# Side-chain replacements in a minibinder against a PIN domain-containing protein

The target was a PIN domain-containing protein from Oscillospiraceae, possibly represented here by a single domain. Its site was mostly helical, combining nonpolar and charged side chains, with further residues contributed by loops.

Target sequence: MNSFDSFLNPERKPNIRFKLSPYPDEFEMRLLSAEEDREILRRMQGDKKLDGADALIAYAAEALVVPDLHNADFQDKLSKKAGRPVLSPADALVAMTTSAELSAILGAYTEFSGVDVTFTEGVEEIKN

Starting minibinder, 76 residues: PEELLEQMKELAKKIEEKLAKGENAEEELDEFKDIMFEFIDEYPHLEFSKEFKNLPFKYLYLSYLYKRQQEEKENQ

A model of the two together, with the target as the first chain:
Amino acid sequence: MNSFDSFLNPERKPNIRFKLSPYPDEFEMRLLSAEEDREILRRMQGDKKLDGADALIAYAAEALVVPDLHNADFQDKLSKKAGRPVLSPADALVAMTTSAELSAILGAYTEFSGVDVTFTEGVEEIKN
Amino acid sequence: PEELLEQMKELAKKIEEKLAKGENAEEELDEFKDIMFEFIDEYPHLEFSKEFKNLPFKYLYLSYLYKRQQEEKENQ
């Protein structure tokens, strides 16, 4: 091996799948690229209205493959159900979930991303 | 870069203590955010270093916990 092929096509963790009690279908998450990660941070840096909670929700919303929170029909259905505009994946995630469900999804994201987060002790066990 | 890293770690501990007591941590969170971006701007080659890479997520998660706590107080 001439050194570069392994860096071009690394074997990363597969997407994770998990169940959350009220939802009959499994959630599926992917890893974000460093570029996607940096883009979310830079958005927070440039928009003082966005706080760290908003950014974390944006990370999780971008990572979800199932449900696809970018889907326009799904966003329209969520907007109608919530009685307010849903215009982004982050808006969709908040509109779809209760506070406890959101916390569980954010906890799953932080654990999956491979970041050593010592604060996961405050999150209830997620049923698989 | 060690000074900024130490400041962020101290702020994280202070924020954790204030969350446990139900105290206002707005200033500490704002300061953490400012120092975090100062670090990234001054030391872009260290953004993904082992010493720093967990600190943005620490800030994000503490921000989320704080926001939830404030929302619960407003609903009481």

All structures and effects on binding were predicted by computation, and none was measured. In each round, a script made replacements in the best binder so far, called the working design.

## 1. K67N

K67, on the binder's third helix, formed salt bridges with target D51 and D54 and rested against A53. K67N made for a far worse predicted binder and was discarded. No reliable pose emerged, plausibly because short, neutral asparagine could not pair with the acidic patch as lysine had.

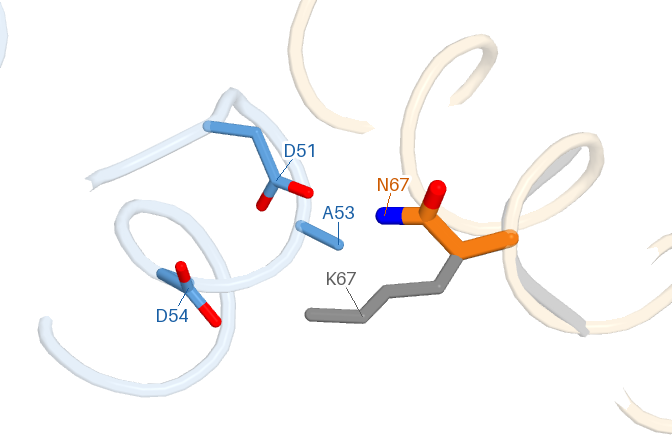
K67N laid onto the earlier pose, with the old side chain gray, the new one orange, and target D51, A53 and D54 blue. Throughout, dashed lines are the polar contacts of just the one model drawn; the discussion ignores those that don't recur across predictions.

## 2. K33R

K33, on the binder's second helix, lay against target M44 and hydrogen-bonded to the L50 backbone. The K33R variant's predicted binding was stronger than that of the starting sequence, and it became the working design.

Arginine kept these contacts and added hydrogen bonds to the backbone of target M44 and D47. Its broad guanidinium group probably suited this helix-to-loop junction by reaching several carbonyls at once. Elsewhere, binder L60 gained target A55, while binder K58 lost target F119.

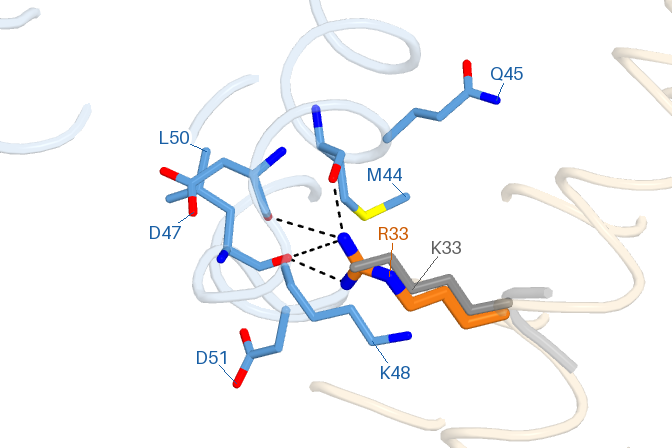
K33R beside target M44, D47 and L50.

## 3. K13E, F37W and D41P

Binder K13 had no steady contact, F37 packed against target L41, M44 and Q45, and binder D41 made a salt bridge to target R42 and a hydrogen bond to Q45. With K13E, F37W and D41P, the binder likely ranked far below the working design, which was retained. The complex could not be modelled confidently. Proline may have disrupted the second helix, or tryptophan crowded the interface.

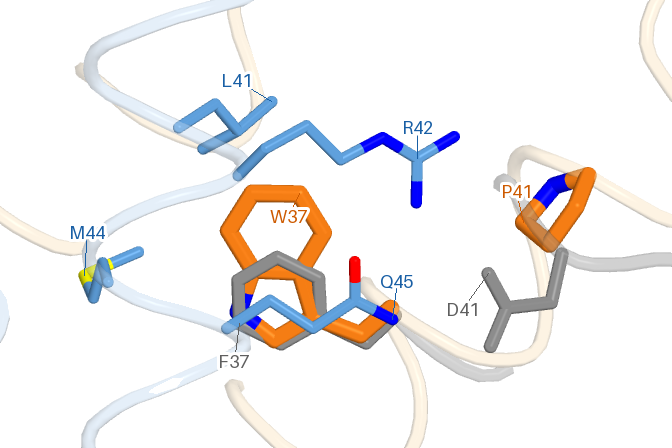
F37W and D41P laid onto the earlier pose, near target L41, R42, M44 and Q45.

## 4. E16K, F37R and Y61H

Binder E16 hydrogen-bonded to target T120, binder F37 covered target L41, M44 and Q45, and binder Y61 grazed target L56 and T110. Together, E16K, F37R and Y61H made for a much poorer predicted binder and were dropped. No dependable pose was found. Placing charge against the largely nonpolar patch beneath F37 was one possible cause, though no replacement was isolated.

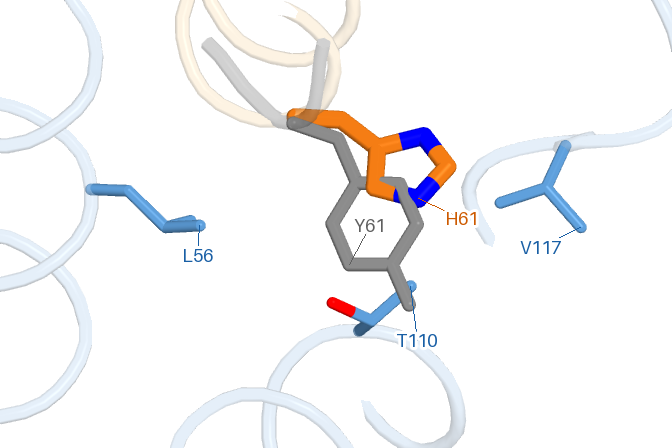
Y61H laid onto the earlier pose, near target L56, T110 and V117.

## 5. K9L, E16Y and N54Y

Binder K9 lacked a steady partner, E16 engaged target T120, and binder N54 lay against target V115 and D116. Computed binding for the K9L, E16Y and N54Y variant was far weaker than that of the working design, which stood. Its placement was uncertain; bulky tyrosines may have fitted poorly along this stretch of the target.

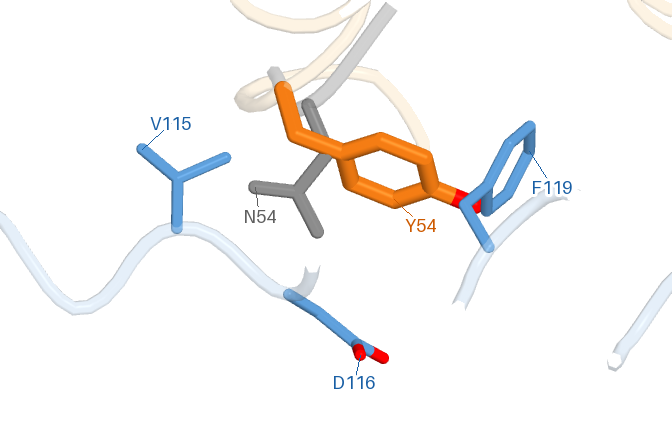
N54Y laid onto the earlier pose, near target V115, D116 and F119.

## 6. K53R

K53, on the binder's third helix, made no lasting target contact. With K53R, the binder likely ranked alongside the working design, and the replacement was not kept. Arginine only brushed target V117, and binder R68 lost its hydrogen bond to target S99. The longer side chain apparently found no useful partner in this setting.

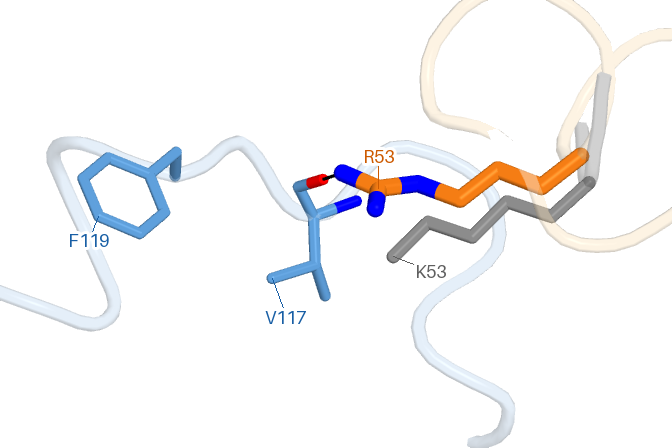
K53R near target V117 and F119.

## 7. R33Q, S63L and K67H

Binder R33 held the backbone of target M44, D47 and L50, while binder S63 and K67 met target G52 and the D51/D54 patch, respectively. R33Q, S63L and K67H made for a far worse binder in the predictions and were rejected. No trustworthy pose remained. As in round 1, losing K67's charge may have mattered, although shortening R33 or enlarging S63 could also have contributed.

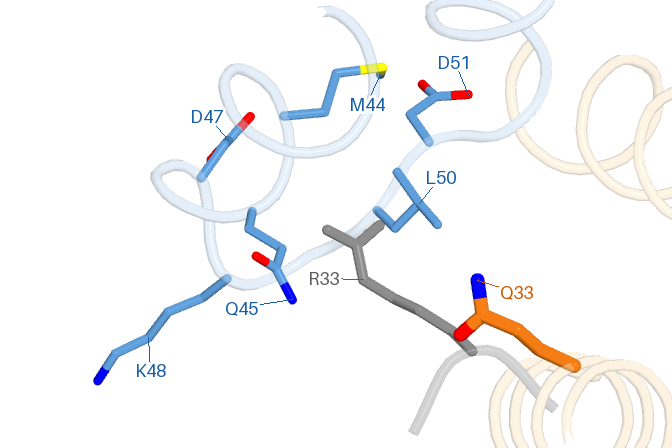
R33Q beside target M44, D47 and L50.

## 8. E16R, E51Y and S63P

Binder E16 and S63 touched target T120 and G52, respectively, whereas binder E51 had no steady contact. The E16R, E51Y and S63P variant's modelled binding was much weaker than that of the working design, so it was set aside. Its pose was unresolved. Proline, which cannot donate a backbone hydrogen bond, may have distorted the third helix where it faced the target.

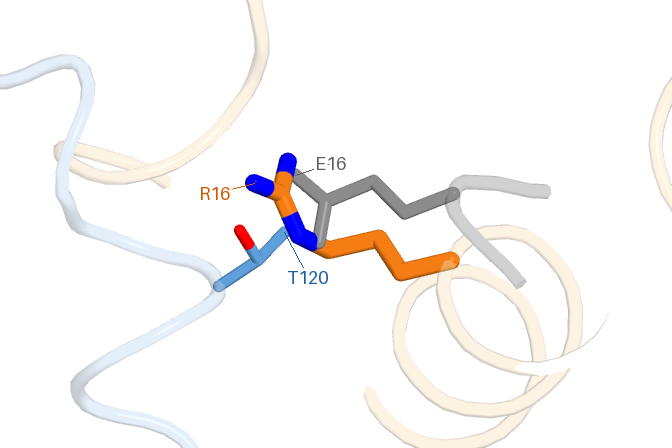
E16R laid onto the earlier pose, near target T120.

## 9. R33N, M36P and N54Q

Binder R33 bonded to the target backbone, M36 skimmed target L41 and M44, and binder N54 met target V115 and D116. With R33N, M36P and N54Q, the binder likely ranked far below the working design, and none was adopted. No convincing complex emerged. Asparagine's short reach and a proline within the second helix were both plausible causes.

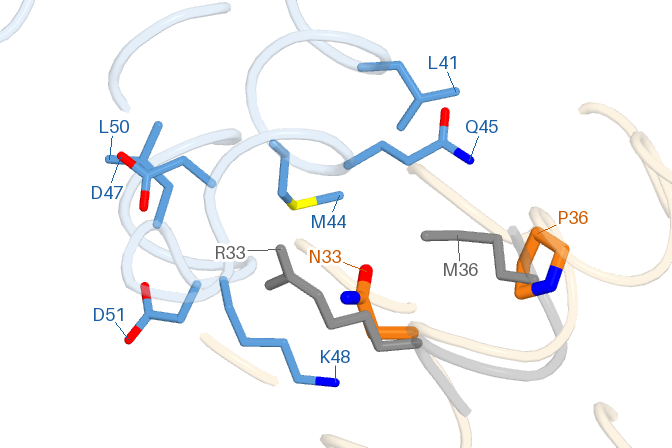
R33N and M36P laid onto the earlier pose, near target L41, M44, D47 and L50.

## 10. Y61V

Y61, on the binder's third helix, made only glancing contact with target L56 and T110. Y61V made for a far better predicted binder and joined K33R in the working design.

Valine packed against target F119. Binder E16 gained packing with target F119 and V123 and a hydrogen bond to the T120 backbone, although binder R68 lost its bond to target S99. A compact nonpolar side chain probably let the segment around F119 settle closer than tyrosine had allowed.

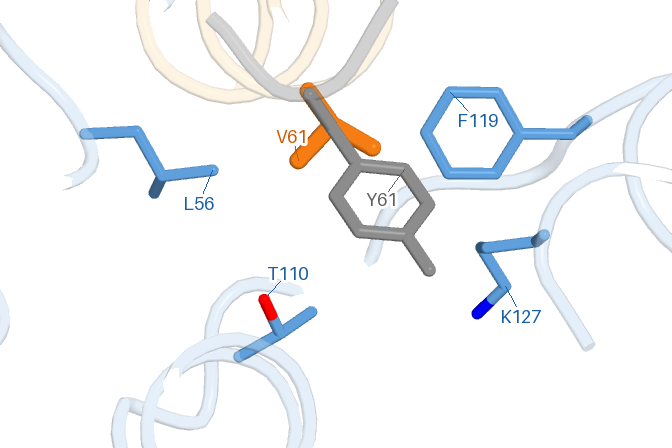
Y61V among target L56, T110, F119 and K127.

## 11. E16K, L60K and S63G

Binder E16 engaged target F119, T120 and V123. Binder L60 nestled among target M44, G52, L56 and Y59, with binder S63 also against G52. The E16K, L60K and S63G variant was predicted to bind far more weakly than the working design and was discarded. It could not be placed reliably. Burying lysine in a nonpolar pocket was a likely cost, perhaps compounded by the charge reversal and glycine's flexibility.

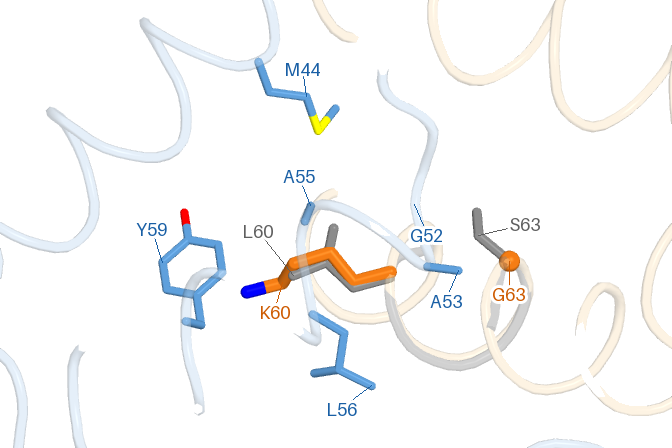
L60K and S63G near target M44, G52, L56 and Y59.

## 12. E16L, R33Y and F37L

Binder E16 lay around target T120, and binder F37 against target L41, M44 and Q45. Binder R33 held its backbone partners despite the nearby positive charge of target K48. With E16L, R33Y and F37L, the binder likely ranked far beneath the working design, which was kept. No clear pose was obtained, possibly because hydrogen bonding and aromatic packing were reduced together.

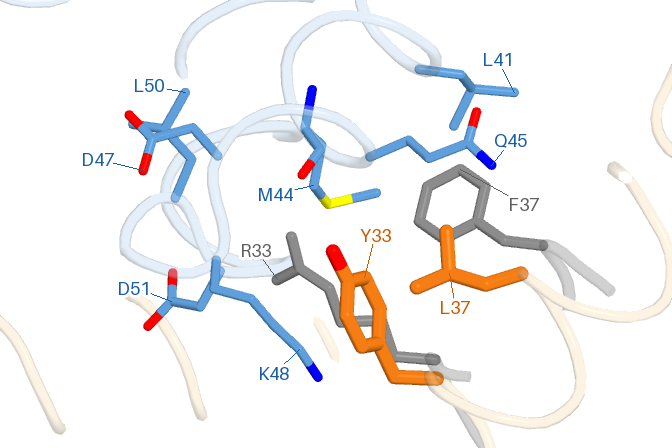
R33Y and F37L laid onto the earlier pose, near target L41, M44, Q45, D47 and L50.

## 13. L65K

L65, on the binder's third helix, leaned against target K127. L65K made for a worse predicted binder and was not retained. Lysine found no steady contact, and binder E16 lost its packing with target F119 and its hydrogen bonds to T120. Repulsion from target K127 may have loosened this edge of the interface.

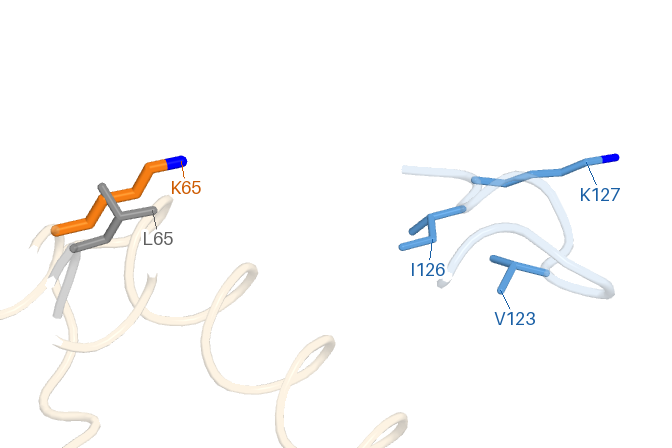
L65K near target V123, I126 and K127.

## 14. F37N

The ring of binder F37 covered target L41, M44 and Q45. The F37N variant's expected binding was far weaker than that of the working design, and it was dropped. No reliable pose remained. This single replacement isolated the position, suggesting that a small polar amide could not substitute for a broad nonpolar surface.

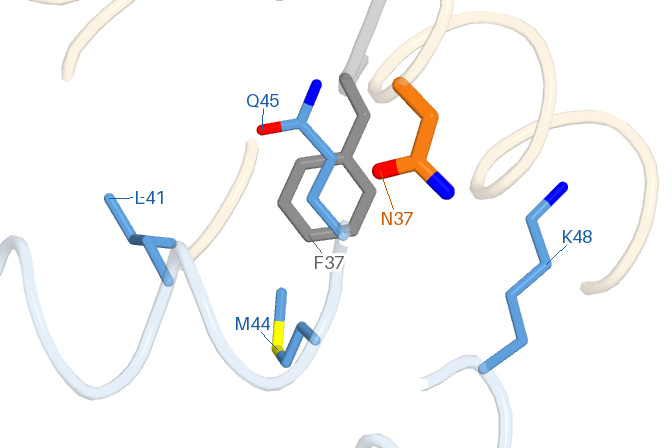
F37N beside target L41, M44, Q45 and K48.

## 15. L62D

L62, on the binder's third helix, rested against target F119. With L62D, the binder likely ranked far below the working design, which stayed in place. Its position on the target was uncertain. Aspartate probably paid a high price for shedding water beside an aromatic ring that offered no countercharge.

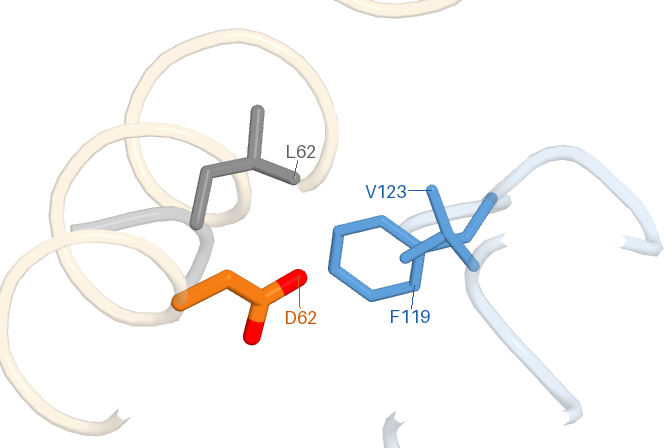
L62D laid onto the earlier pose, near target F119 and V123.

## 16. A20K, K53R and P56M

Binder A20 touched target G122, while binder K53 and P56 had no steady contacts. A20K, K53R and P56M made for a better predicted binder, and all entered the working design.

Binder K20 had no lasting partner, but R53 formed a salt bridge with target D37, and binder M56 packed against target L41. Binder E47 gained a salt bridge to target R42, and binder F48 and F57 reached target A34 and Y59, respectively. Removing proline may have regularized the third helix and positioned R53, which had not helped alone in round 6, but no single replacement could be credited. Binder E16 lost the same contacts as in round 13, suggesting that they were not essential.

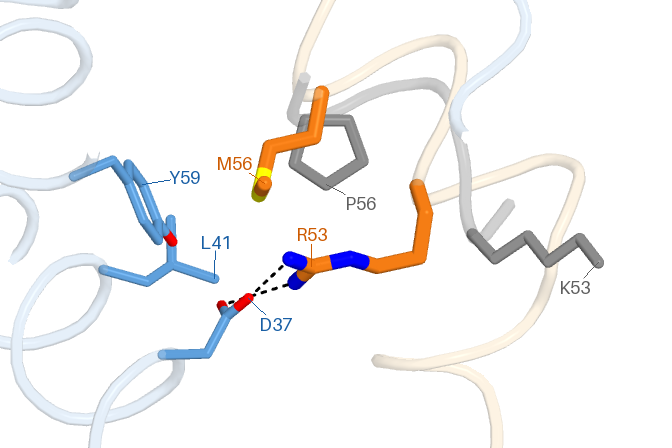
K53R and P56M near target D37, L41 and Y59.

## 17. E47V, N54Q and L60M

E47, in a binder loop, paired with target R38 and R42. Binder N54 hydrogen-bonded to the target D116 backbone, and binder L60 sat among target M44, G52, A55, L56 and Y59. Predicted binding for the E47V, N54Q and L60M variant was on par with that of the working design, which was retained.

Valine traded the salt bridges for packing against target R38, glutamine bonded to the target V115 backbone, and methionine kept the pocket contacts except target M44. Elsewhere, binder M36 gained target M44, while binder F37 and I40 lost target L41. These and other shifts may have offset one another.

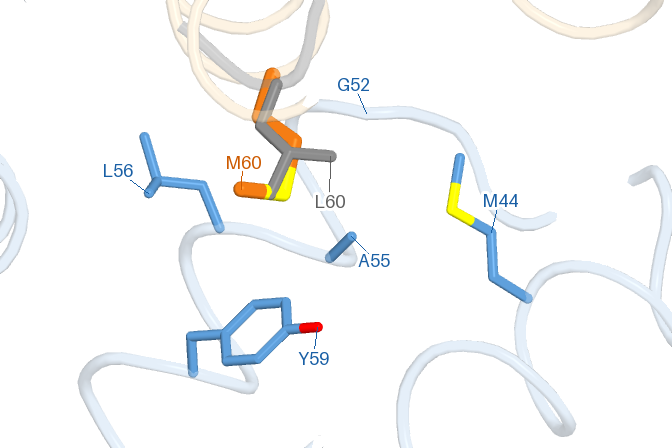
L60M among target M44, G52, A55, L56 and Y59.

## 18. F37L, M56F and L60I

Binder F37 covered target L41, M44 and Q45, binder M56 also met L41, and binder L60 filled the neighbouring pocket. With F37L, M56F and L60I, the binder likely ranked far below the working design and was rejected.

Leucine kept only target Q45, and isoleucine lost target M44 and A55, although the new phenylalanine reached target L41, M44 and Y59. Binder D41 and E47 also lost their links to target Q45 and R42, respectively. The side chains remained nonpolar, so shape probably mattered as well as hydrophobicity.

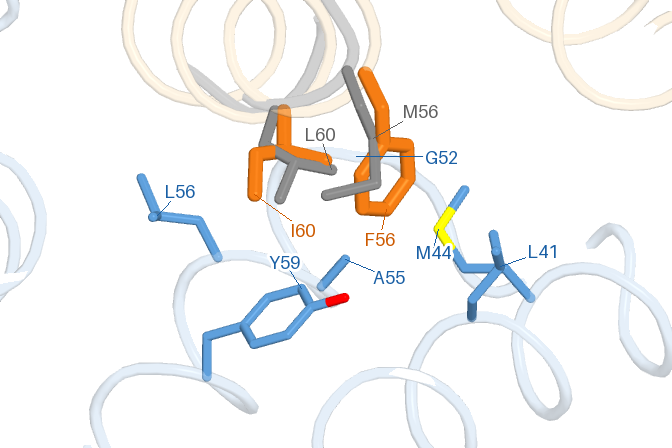
L60I and M56F near target L41, M44, A55, L56 and Y59.

## The resulting design and the target's preferences

The best design came from round 16 and carried A20K, K33R, K53R, P56M and Y61V. It was predicted to bind far better than the starting sequence, with a confidently modelled interface.

Final sequence: PEELLEQMKELAKKIEEKLKKGENAEEELDEFRDIMFEFIDEYPHLEFSKEFRNLMFKYLVLSYLYKRQQEEKENQ

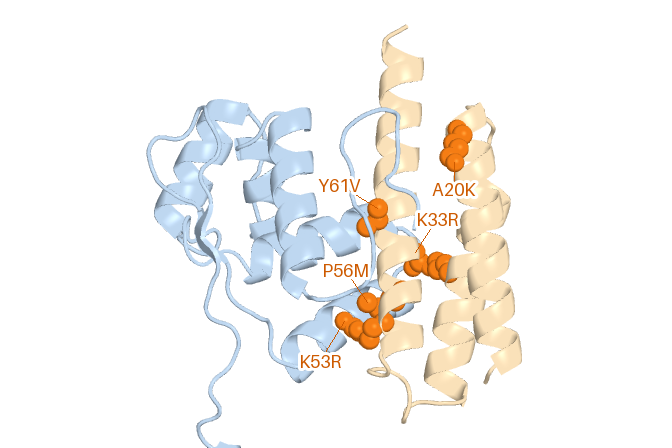
The final complex, with the target pale blue, the binder pale orange, and side chains that differ from the start as orange spheres.

The predictions favored a closely fitted nonpolar centre on the binder: phenylalanine at 37 over target L41 and M44, leucine or perhaps methionine at 60 beside target L56 and Y59, and compact valine at 61 against target F119. Binder F57 and Y64 also packed broadly but were never varied.

Around this centre, they favored long, positive binder side chains: arginine at 33 for the target backbone, and lysine at 67 for target D51 and D54. Binder R53, facing target D37, and binder M56, facing target L41, were favored only as part of a combined replacement.

The predictions disfavored asparagine at binder positions 37 and 67, aspartate at 62 and lysine at 65. Less certainly, since other replacements accompanied them, they also argued against a charge at 60, replacing the small S63 beside target G52, and introducing proline into the interface helices.